# Editing a minibinder against a betaproteobacterial deaminase

The target was a CMP/dCMP-type deaminase domain-containing protein from Betaproteobacteria.

Target sequence: MNRRSALICLCSIGLAGLSRGVSAKTNLSSIPIKQHEIAMRAAIGMGSQNASYPFGAVITNASSGTILAKGFNQTFQNPVLHGEMVCINNYVSQEGNKNWGDCVLYTTGEPCPMCMSALIWAGIGGVVYGSSAKSIKQAGIDIFTFSAKDMNQGNSFSQTQLLGGVLEPECNALFINRKRS

Starting minibinder: QYSFYDYYFGGNPEALMEFLEELFEFIKEQNPDLPDEEVFKYFLSYASSFSEEAEEYAKEIFEKYLEQ

The two are predicted to dock like this:
């Protein structure tokens, strides 16, 4: 069942959709700062849905900036459902277990060791965060002493890049102004 | 109870609208080859992450854009 239209379609797909041999190598420094900032604003919007623990996240396509999945802290339901974990689960549900190297996760707060490990295991192209763990601790939230950078230095099997401080003042304000009860 | 809209704009719909109009222009600038429908899907995806109010305003912004 080999048709000329099928061959033409394969050639068109190959030219338009994918570059052969392109590793899904995300370069966070080549992404315009405005693209990082709008994606972080979306993460802030997600985090605002949990006034007490305003950890929000989005996963985007690195090159286009399109949002592929969203999440926010749901630890009231399950203690491991940090915003990043919810976002990972939603990504898989919506996009499948593929193309992680083309993706960037944006999160309002520096990922804890659990979430950073999960992102490294996924092979995500980049992780971008706003507030540091230190700033989150100053807002009265318990944190691990191991940083996301420390976790990524132990990464021997993926090319996950890490960038902090994007919209950091806004993310700090989100944590400082959280509901405390 | 605590929303992106209330936090950043203090419930000021004009400020939220201005922010969204700037975002829409930025998305178009970054994606000059996308059809209007794809630009709108992109825009709406962000707006719905911000709040329900932002999502409604994004639809209004796009409708207004199509009238031009």
């Amino acid at each position: 069942m080999n048709r000329r239209s099928a061959l033409i379609c394969l050639c068109s797909i190959g030219l338009a959709g994918l570059s052969r041999g392109v590793s899904a190598k995300t370069n966070l420094s080549s992404i315009p700062i405005k693209q990082h900032e709008i994606a972080m604003r979306a993460a802030i919007g997600m985090g605002s849905q949990n006034a007490s623990y305003p950890f929000g996240a989005v996963i985007t396509n690195a090159s286009s900036g399109t949002i592929l999945a969203k999440g926010f802290n749901q630890t009231f339901q399950n203690p491991v459902l940090h915003g990043e974990m919810v976002c990972i689960n939603n990504y898989v549900s919506q996009e499948g277990n593929k193309n992680w190297g083309d993706c960037v996760l944006y999160t309002t707060g520096e990922p804890c060791p659990m979430c950073m490990s999960a992102l490294i295991w996924a092979g995500i192209g980049g992780v971008v965060y706003g507030s540091s763990a230190k700033s989150i601790k100053q807002a009265g939230i318990d944190i691990f002493t191991f940083s996301a950078k420390d976790m990524n230095q132990g990464n021997s099997f993926s090319q996950t890049q890490l960038l902090g401080g994007v919209l950091e003042p806004e993310c700090n304000a989100l944590f400082i102004n959280r509901k405390r009860s | 109870q605590y929303s992106f809209y209330d936090y950043y704009f203090g419930g000021n719909p004009e400020a939220l609208m201005e922010f969204l109009e700037e975002l829409f222009e930025f998305i178009k600038e970054q994606n000059p080859d996308l059809p209007d429908e794809e630009v709108f899907k992109y825009f709406l995806s962000y707006a719905s992450s911000f709040s329900e109010e932002a999502e409604e305003y994004a639809k209004e912004i796009f409708e207004k854009y199509l009238e031009q």

All structures and binding effects described here were predicted by computation, and none was measured.

## The target's Lys34–Ala42 helix and Ser64 loop

Step 1, Y7A+F26Y+F50H, underperformed the starting design in silico. The variant could not be placed reliably on the target. In the starting design, binder Tyr7 had hydrogen-bonded to the backbone of target Ala173 and Leu174, Phe26 had rested against target Lys34, Gln35 and Ile38, and Phe50 had lain on target Arg41 and Ala42. Removing one ring and making two others more polar plausibly weakened these patches. The starting design remained the template, the best design so far.

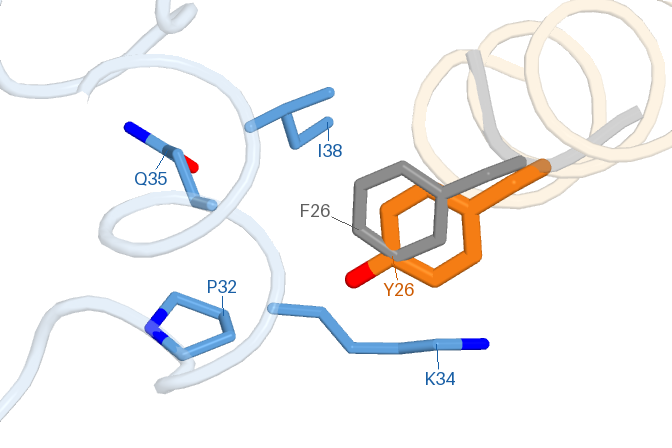
F26Y near target Pro32, Lys34, Gln35 and Ile38, overlaid on the earlier pose, with the old side chain gray, the new one orange and target residues blue. Throughout, dashed lines are the polar contacts of just the one model drawn; a bond that most other predictions lack is treated as absent in the text.

In step 2, N31H, computed binding went up. Binder Asn31, in a loop, had only grazed target Ser64, whereas histidine packed against that residue and hydrogen-bonded to its backbone. Binder Tyr46 also gained a hydrogen bond to target Gln35. As a lone edit, histidine could take the credit, probably because its ring offers an exposed loop both a flat surface and polar nitrogens. This became the template.

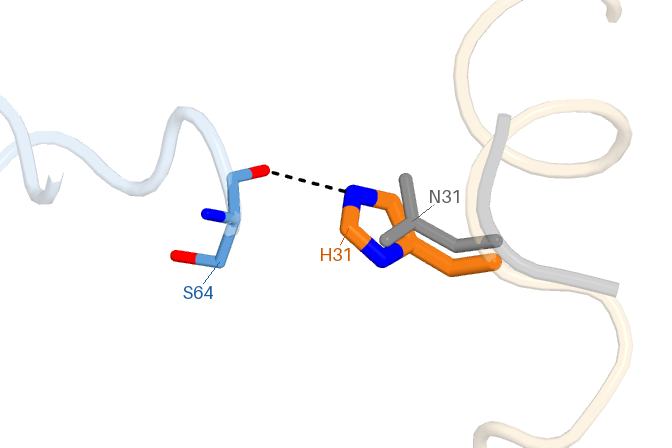
N31H beside target Ser64.

## The binder's N-terminal end and central helices

Step 3, Y2F+Y7R+Y8A, gave a poorer predicted binder. Binder Tyr2 had merely brushed target Ser48, but Tyr7 had packed on target Ala173 and Leu174 with a hydrogen bond to the latter's backbone. Binder Tyr8 had lain against target Arg41 and Glu170, hydrogen-bonding to the arginine. None of the replacements held a steady contact, so losing the two helical tyrosines was the likelier cost. The edits were dropped.

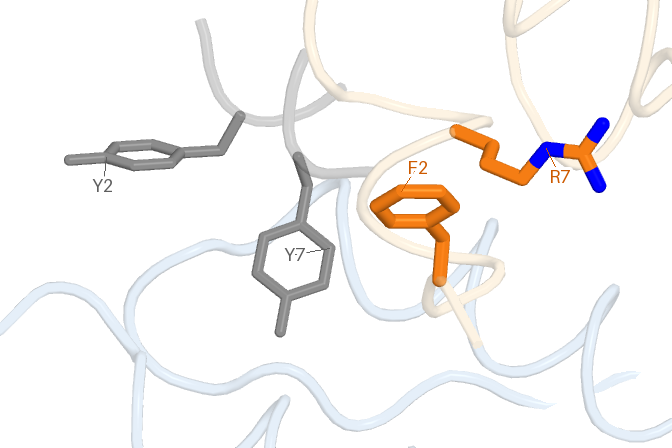
Y7R and Y2F, with the old binder overlaid on the new pose and no target residue near enough to draw.

With Q1E+Q30M+Y46S in step 4, predicted binding was sharply reduced. No dependable pose emerged, and the template stood. Binder Gln1 had made no lasting contact, and Gln30 had only skimmed target Pro32. Binder Tyr46, however, had covered target Ile38, Ala39, Ala42 and Ile67 while hydrogen-bonding to Gln35 and the Gly65 backbone. Serine is too small to cover that nonpolar patch, making it the main suspect.

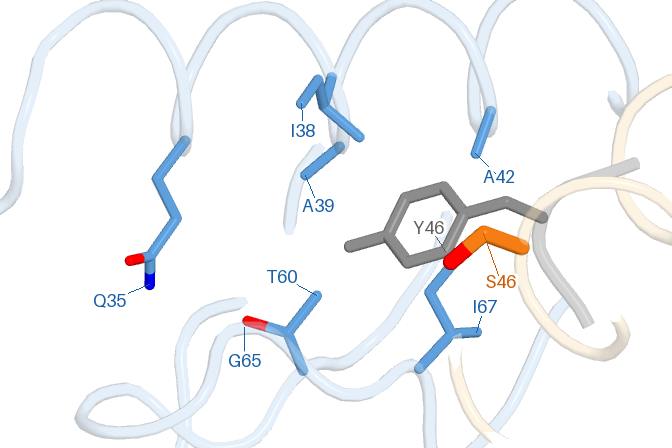
Y46S among target Gln35, Ile38, Ala39, Ala42, Gly65 and Ile67.

Step 5, Y2P+Y5W+F26V, underperformed the template by a wide margin in silico. It too lacked a credible pose and was set aside. Binder Tyr2 had contributed little contact and Tyr5 nothing steady, while Phe26 had spanned target Lys34, Gln35 and Ile38. Valine probably could not reach across that stretch of helix, although the proline or tryptophan may also have interfered.

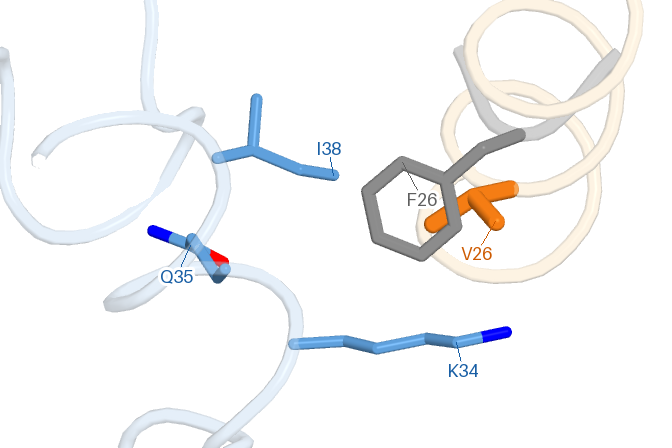
F26V facing target Lys34, Gln35 and Ile38.

Computed binding went down steeply in step 6, F26Y+Y42F+Y46R. The model found no convincing placement, and the template was retained. Binder Tyr42 had packed along target Ser64, Gly65 and Thr66 and hydrogen-bonded to the backbone of the first two, which phenylalanine's side chain cannot do. Arginine at binder position 46 would have brought charge to the nonpolar patch around target Ile38 and Ile67, and position 26 again gained a hydroxyl. Their separate effects were unresolved.

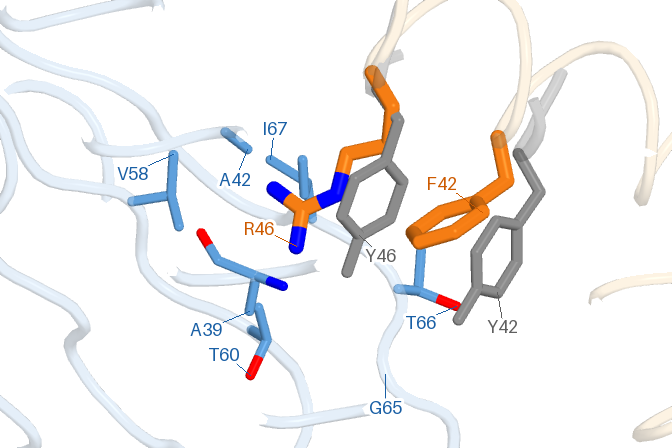
Y42F and Y46R overlaid on the earlier pose, near target Ala39, Ala42, Gly65, Thr66 and Ile67.

Step 7, F19Y+L23V+Y42A, outperformed the template in silico and replaced it. Binder Tyr19 lay on target Arg41 as phenylalanine had, while Val23 touched target Ile38 more lightly than leucine. Binder Ala42 gave up the tyrosine's backbone hydrogen bonds and only grazed target Thr66.

Other contacts rearranged. Binder His31 moved its hydrogen bond from target Ser64 to Thr66, Tyr46 exchanged its bonds to target Gln35 and Gly65 for one to the Ile38 backbone, and Phe50 gained packing on target Gly45. Smaller side chains may have let the helices settle differently, but no edit was isolated. The hydrogen bonds of binder Tyr42 were evidently dispensable in this combination.

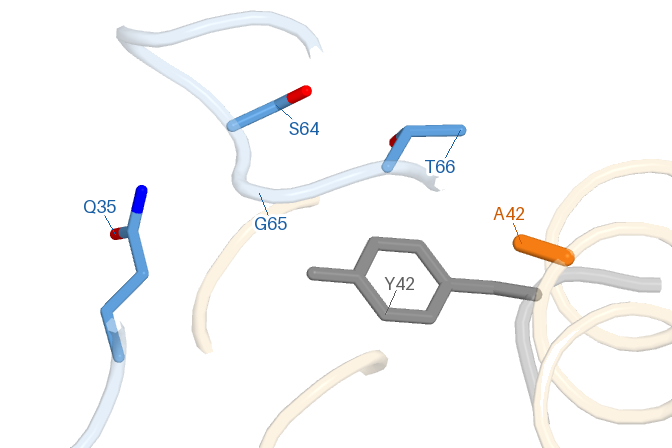
Y42A beside target Gln35, Ser64, Gly65 and Thr66.

## The binder's middle loop and C-terminal helix

Predicted binding was reduced in step 8, D33G+D36E+Y65W. None of these binder positions, in the loop, third helix and fourth helix respectively, touched the target steadily before or after. Contacts therefore did not explain the result, though glycine might have loosened the loop. The template was kept.

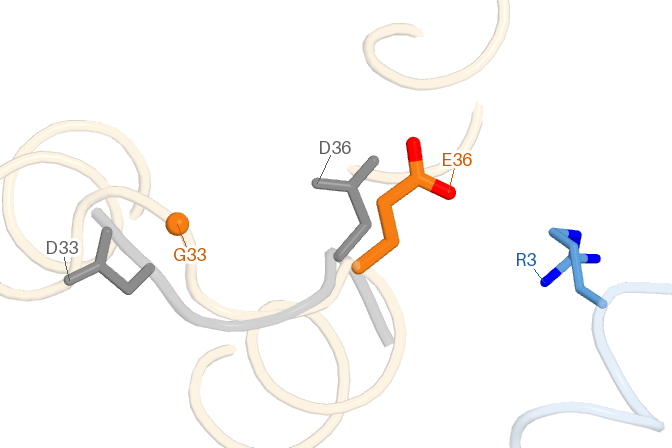
D36E and D33G with target Arg3, the old binder overlaid on the new pose.

Step 9, Q30N+P35S+Y65W, produced a poorer predicted binder. Binder Gln30 had hydrogen-bonded to target Gln35 in the template, and asparagine, one carbon shorter, lost that bond and only brushed target Ser64. Binder positions 35 and 65 still made no steady contact. Shorter reach was a plausible cause, as was losing proline's rigidity. Y65W had now appeared in two discarded variants, but never alone.

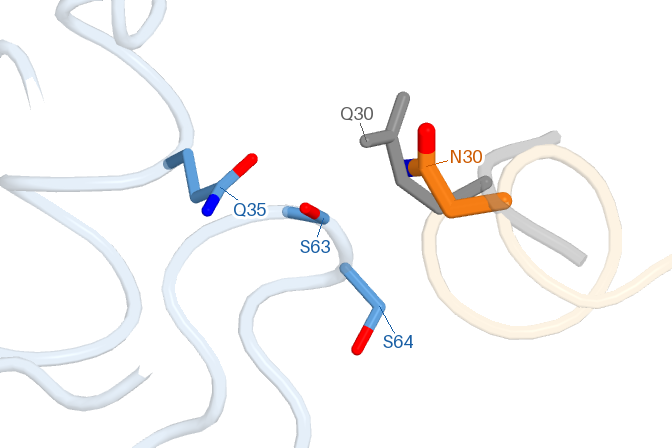
Q30N near target Gln35, Ser63 and Ser64.

## Around target Arg41, Ile38 and Ile67

For step 10, F4L+Y19S+V23F, computed binding fell a long way. The complex had no trustworthy pose, so the template stayed. Binder Phe4 had packed on target Arg41 and Ile44, with its backbone hydrogen-bonded to target Ser48, and Tyr19 had also lain on Arg41. Both rings beside the arginine were thus removed together. Meanwhile, phenylalanine at binder position 23 may have crowded the spot where valine had lightly touched target Ile38.

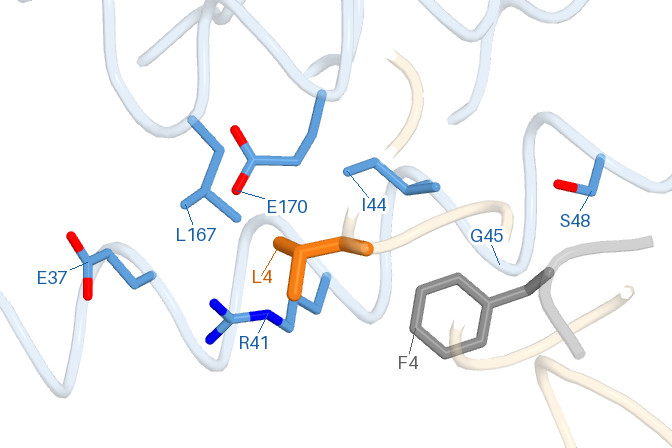
F4L overlaid on the earlier pose, near target Arg41, Ile44, Gly45, Ser48 and Glu170.

Step 11, F4L+L34Y+Y46I, gave a better predicted binder, which became the template. The pose shifted, and binder Leu4 only skimmed target Gly45. Binder Tyr34 packed on target Ser64, where leucine had made no steady contact. Binder Ile46 kept the packing on target Ile38 and Ile67, but lost the contact with target Ala42 and the tyrosine's hydrogen bond.

Binder Phe26 gained target Pro32, binder Lys41 gained target Thr66, and binder His31 traded its bond to Thr66 for one to the target Ser63 backbone. Binder Tyr2 and Tyr7 lost their packing on target Asn177 and Ala173. The grip appeared to move toward the target's Ser63–Ile67 loop, with nonpolar bulk sufficing at position 46, though credit belonged to the set. This result also suggested that F4L alone had not caused the drop in step 10.

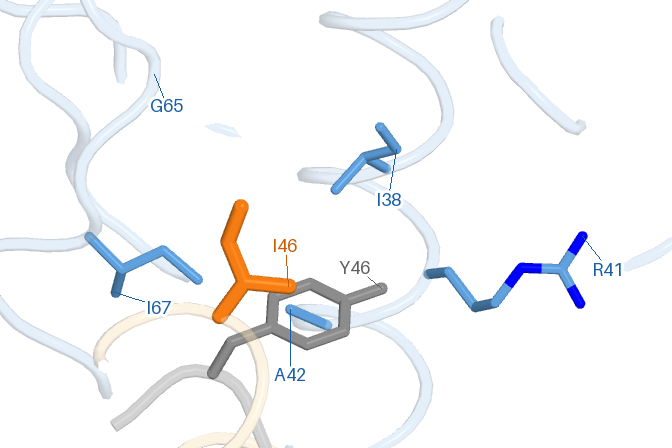
Y46I among target Ile38, Arg41, Ala42, Gly65 and Ile67.

In step 12, L4M+Y19S+Y34D, predicted binding was greatly reduced. The pose moved again, with binder Met4 grazing target Ala173 instead of Gly45. Binder Tyr19 had by now both packed on and hydrogen-bonded to target Arg41, and serine kept only the bond. Binder Asp34 lost the contact with target Ser64. Binder Phe50 gained target Ala42, but Tyr8 lost target Ile44 and Lys41 lost target Thr66. The two rings had probably supplied surface that small polar groups could not replace, and the edits were not kept.

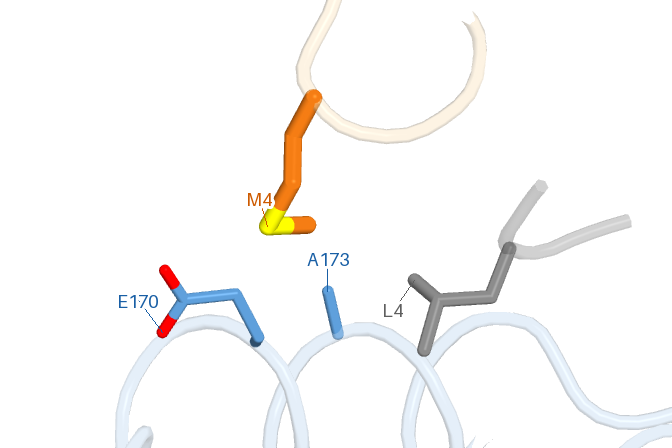
L4M near target Glu170 and Ala173, with the old binder overlaid on the new pose.

Step 13, F26V+D36E+I46Y, heavily underperformed the template in silico. It yielded no reliable pose and was discarded. Binder Phe26 had covered target Pro32, Lys34, Gln35 and Ile38, while Asp36 had no steady partner. Tyrosine at binder position 46 had served earlier templates, which pointed toward valine at 26, as in step 5. Still, tyrosine might no longer have fitted against target Ile38 and Ile67 in the shifted pose.

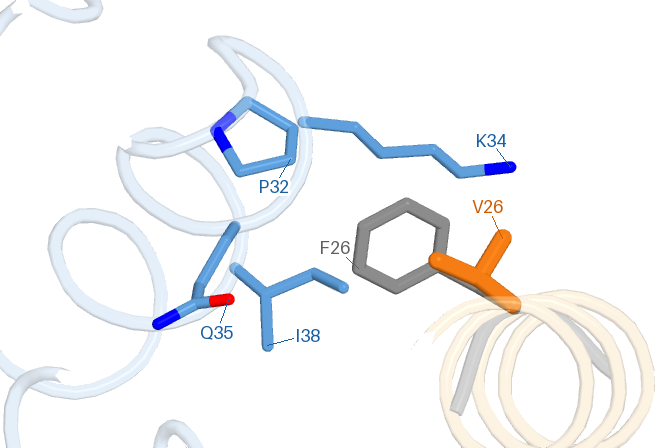
F26V overlaid on the earlier pose, facing target Pro32, Lys34, Gln35 and Ile38.

## The binder's third helix

Computed binding went down markedly in step 14, F43S. Neither residue at binder position 43 touched the target steadily. Binder Lys41 lost target Thr66, while binder Ser48 gained a hydrogen bond to target Lys70 and Ser49 gained packing on target Ala42. These changes hardly explained so large a drop. Phe43 may instead have braced the binder's own core, and it was retained.

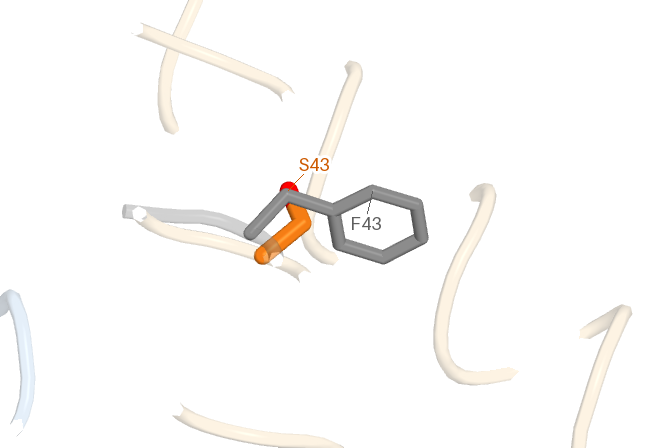
F43S, with no target residue close enough to draw.

Step 15, A42Y+S48E+S49D, gave a much poorer predicted binder. It had no well-defined pose and was not adopted. Binder Ala42 had packed on target Thr66, Ser48 had brushed target Lys70, and Ser49 had lightly touched target Ala42, Ile67 and Lys70. Acidic residues might have been expected to pair with the lysine, but aspartate would also have sat beside nonpolar residues. Tyrosine, tolerated at position 42 earlier, may have been too bulky for this pose.

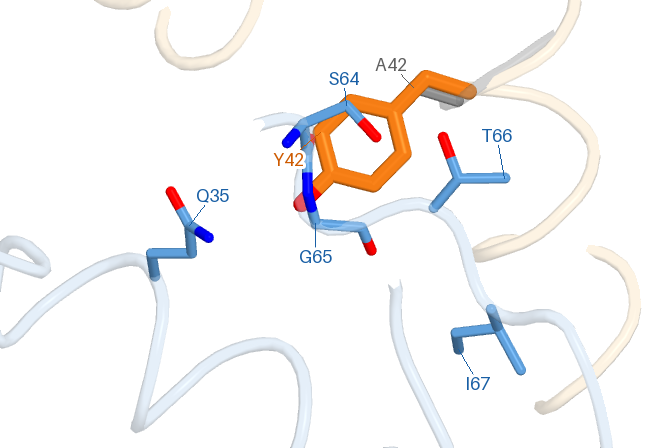
A42Y overlaid on the earlier pose, beside target Gln35, Ser64, Gly65, Thr66 and Ile67.

## What the predictions favor

The best design came from step 11 and carried F4L+F19Y+L23V+N31H+L34Y+Y42A+Y46I. It was a far better predicted binder than the starting design, with a confidently modelled interface.

Final sequence: QYSLYDYYFGGNPEALMEYLEEVFEFIKEQHPDYPDEEVFKAFLSIASSFSEEAEEYAKEIFEKYLEQ

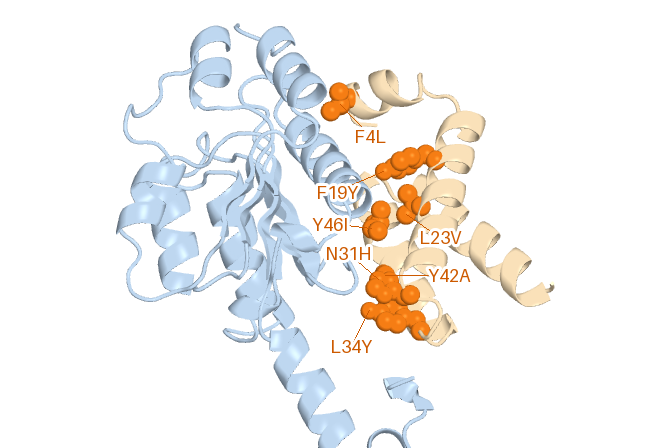
The final complex, with the target pale blue, the binder pale orange and side chains that differ from the start as orange spheres.

Along the target helix, the predictions favored nonpolar cover for Ile38, supplied by binder Val23, Phe26 and Ile46. Phe26 also reached target Pro32, Lys34 and Gln35, and Ile46 bridged to target Ile67. Target Arg41 was best served by aromatic rings: binder Tyr19 packed and hydrogen-bonded there, and Tyr8 covered both Arg41 and Ile44.

At the target's loop, they favored histidine at binder position 31, the only isolated improvement, finally bonded to the Ser63 backbone. Binder Tyr34 lay on target Ser64, Lys41 and the small Ala42 met target Thr66, and Ser45 bonded to the target Ile67 backbone. Binder Gln30 rested on target Pro32.

The predictions most clearly disfavored serine in place of binder Phe43, despite its lack of target contact. On the weaker evidence of combined edits, they also argued against shrinking binder Tyr8 or Tyr19, valine or tyrosine at 26, serine or arginine at 46, aspartate at 34, and acidic residues at 48 and 49.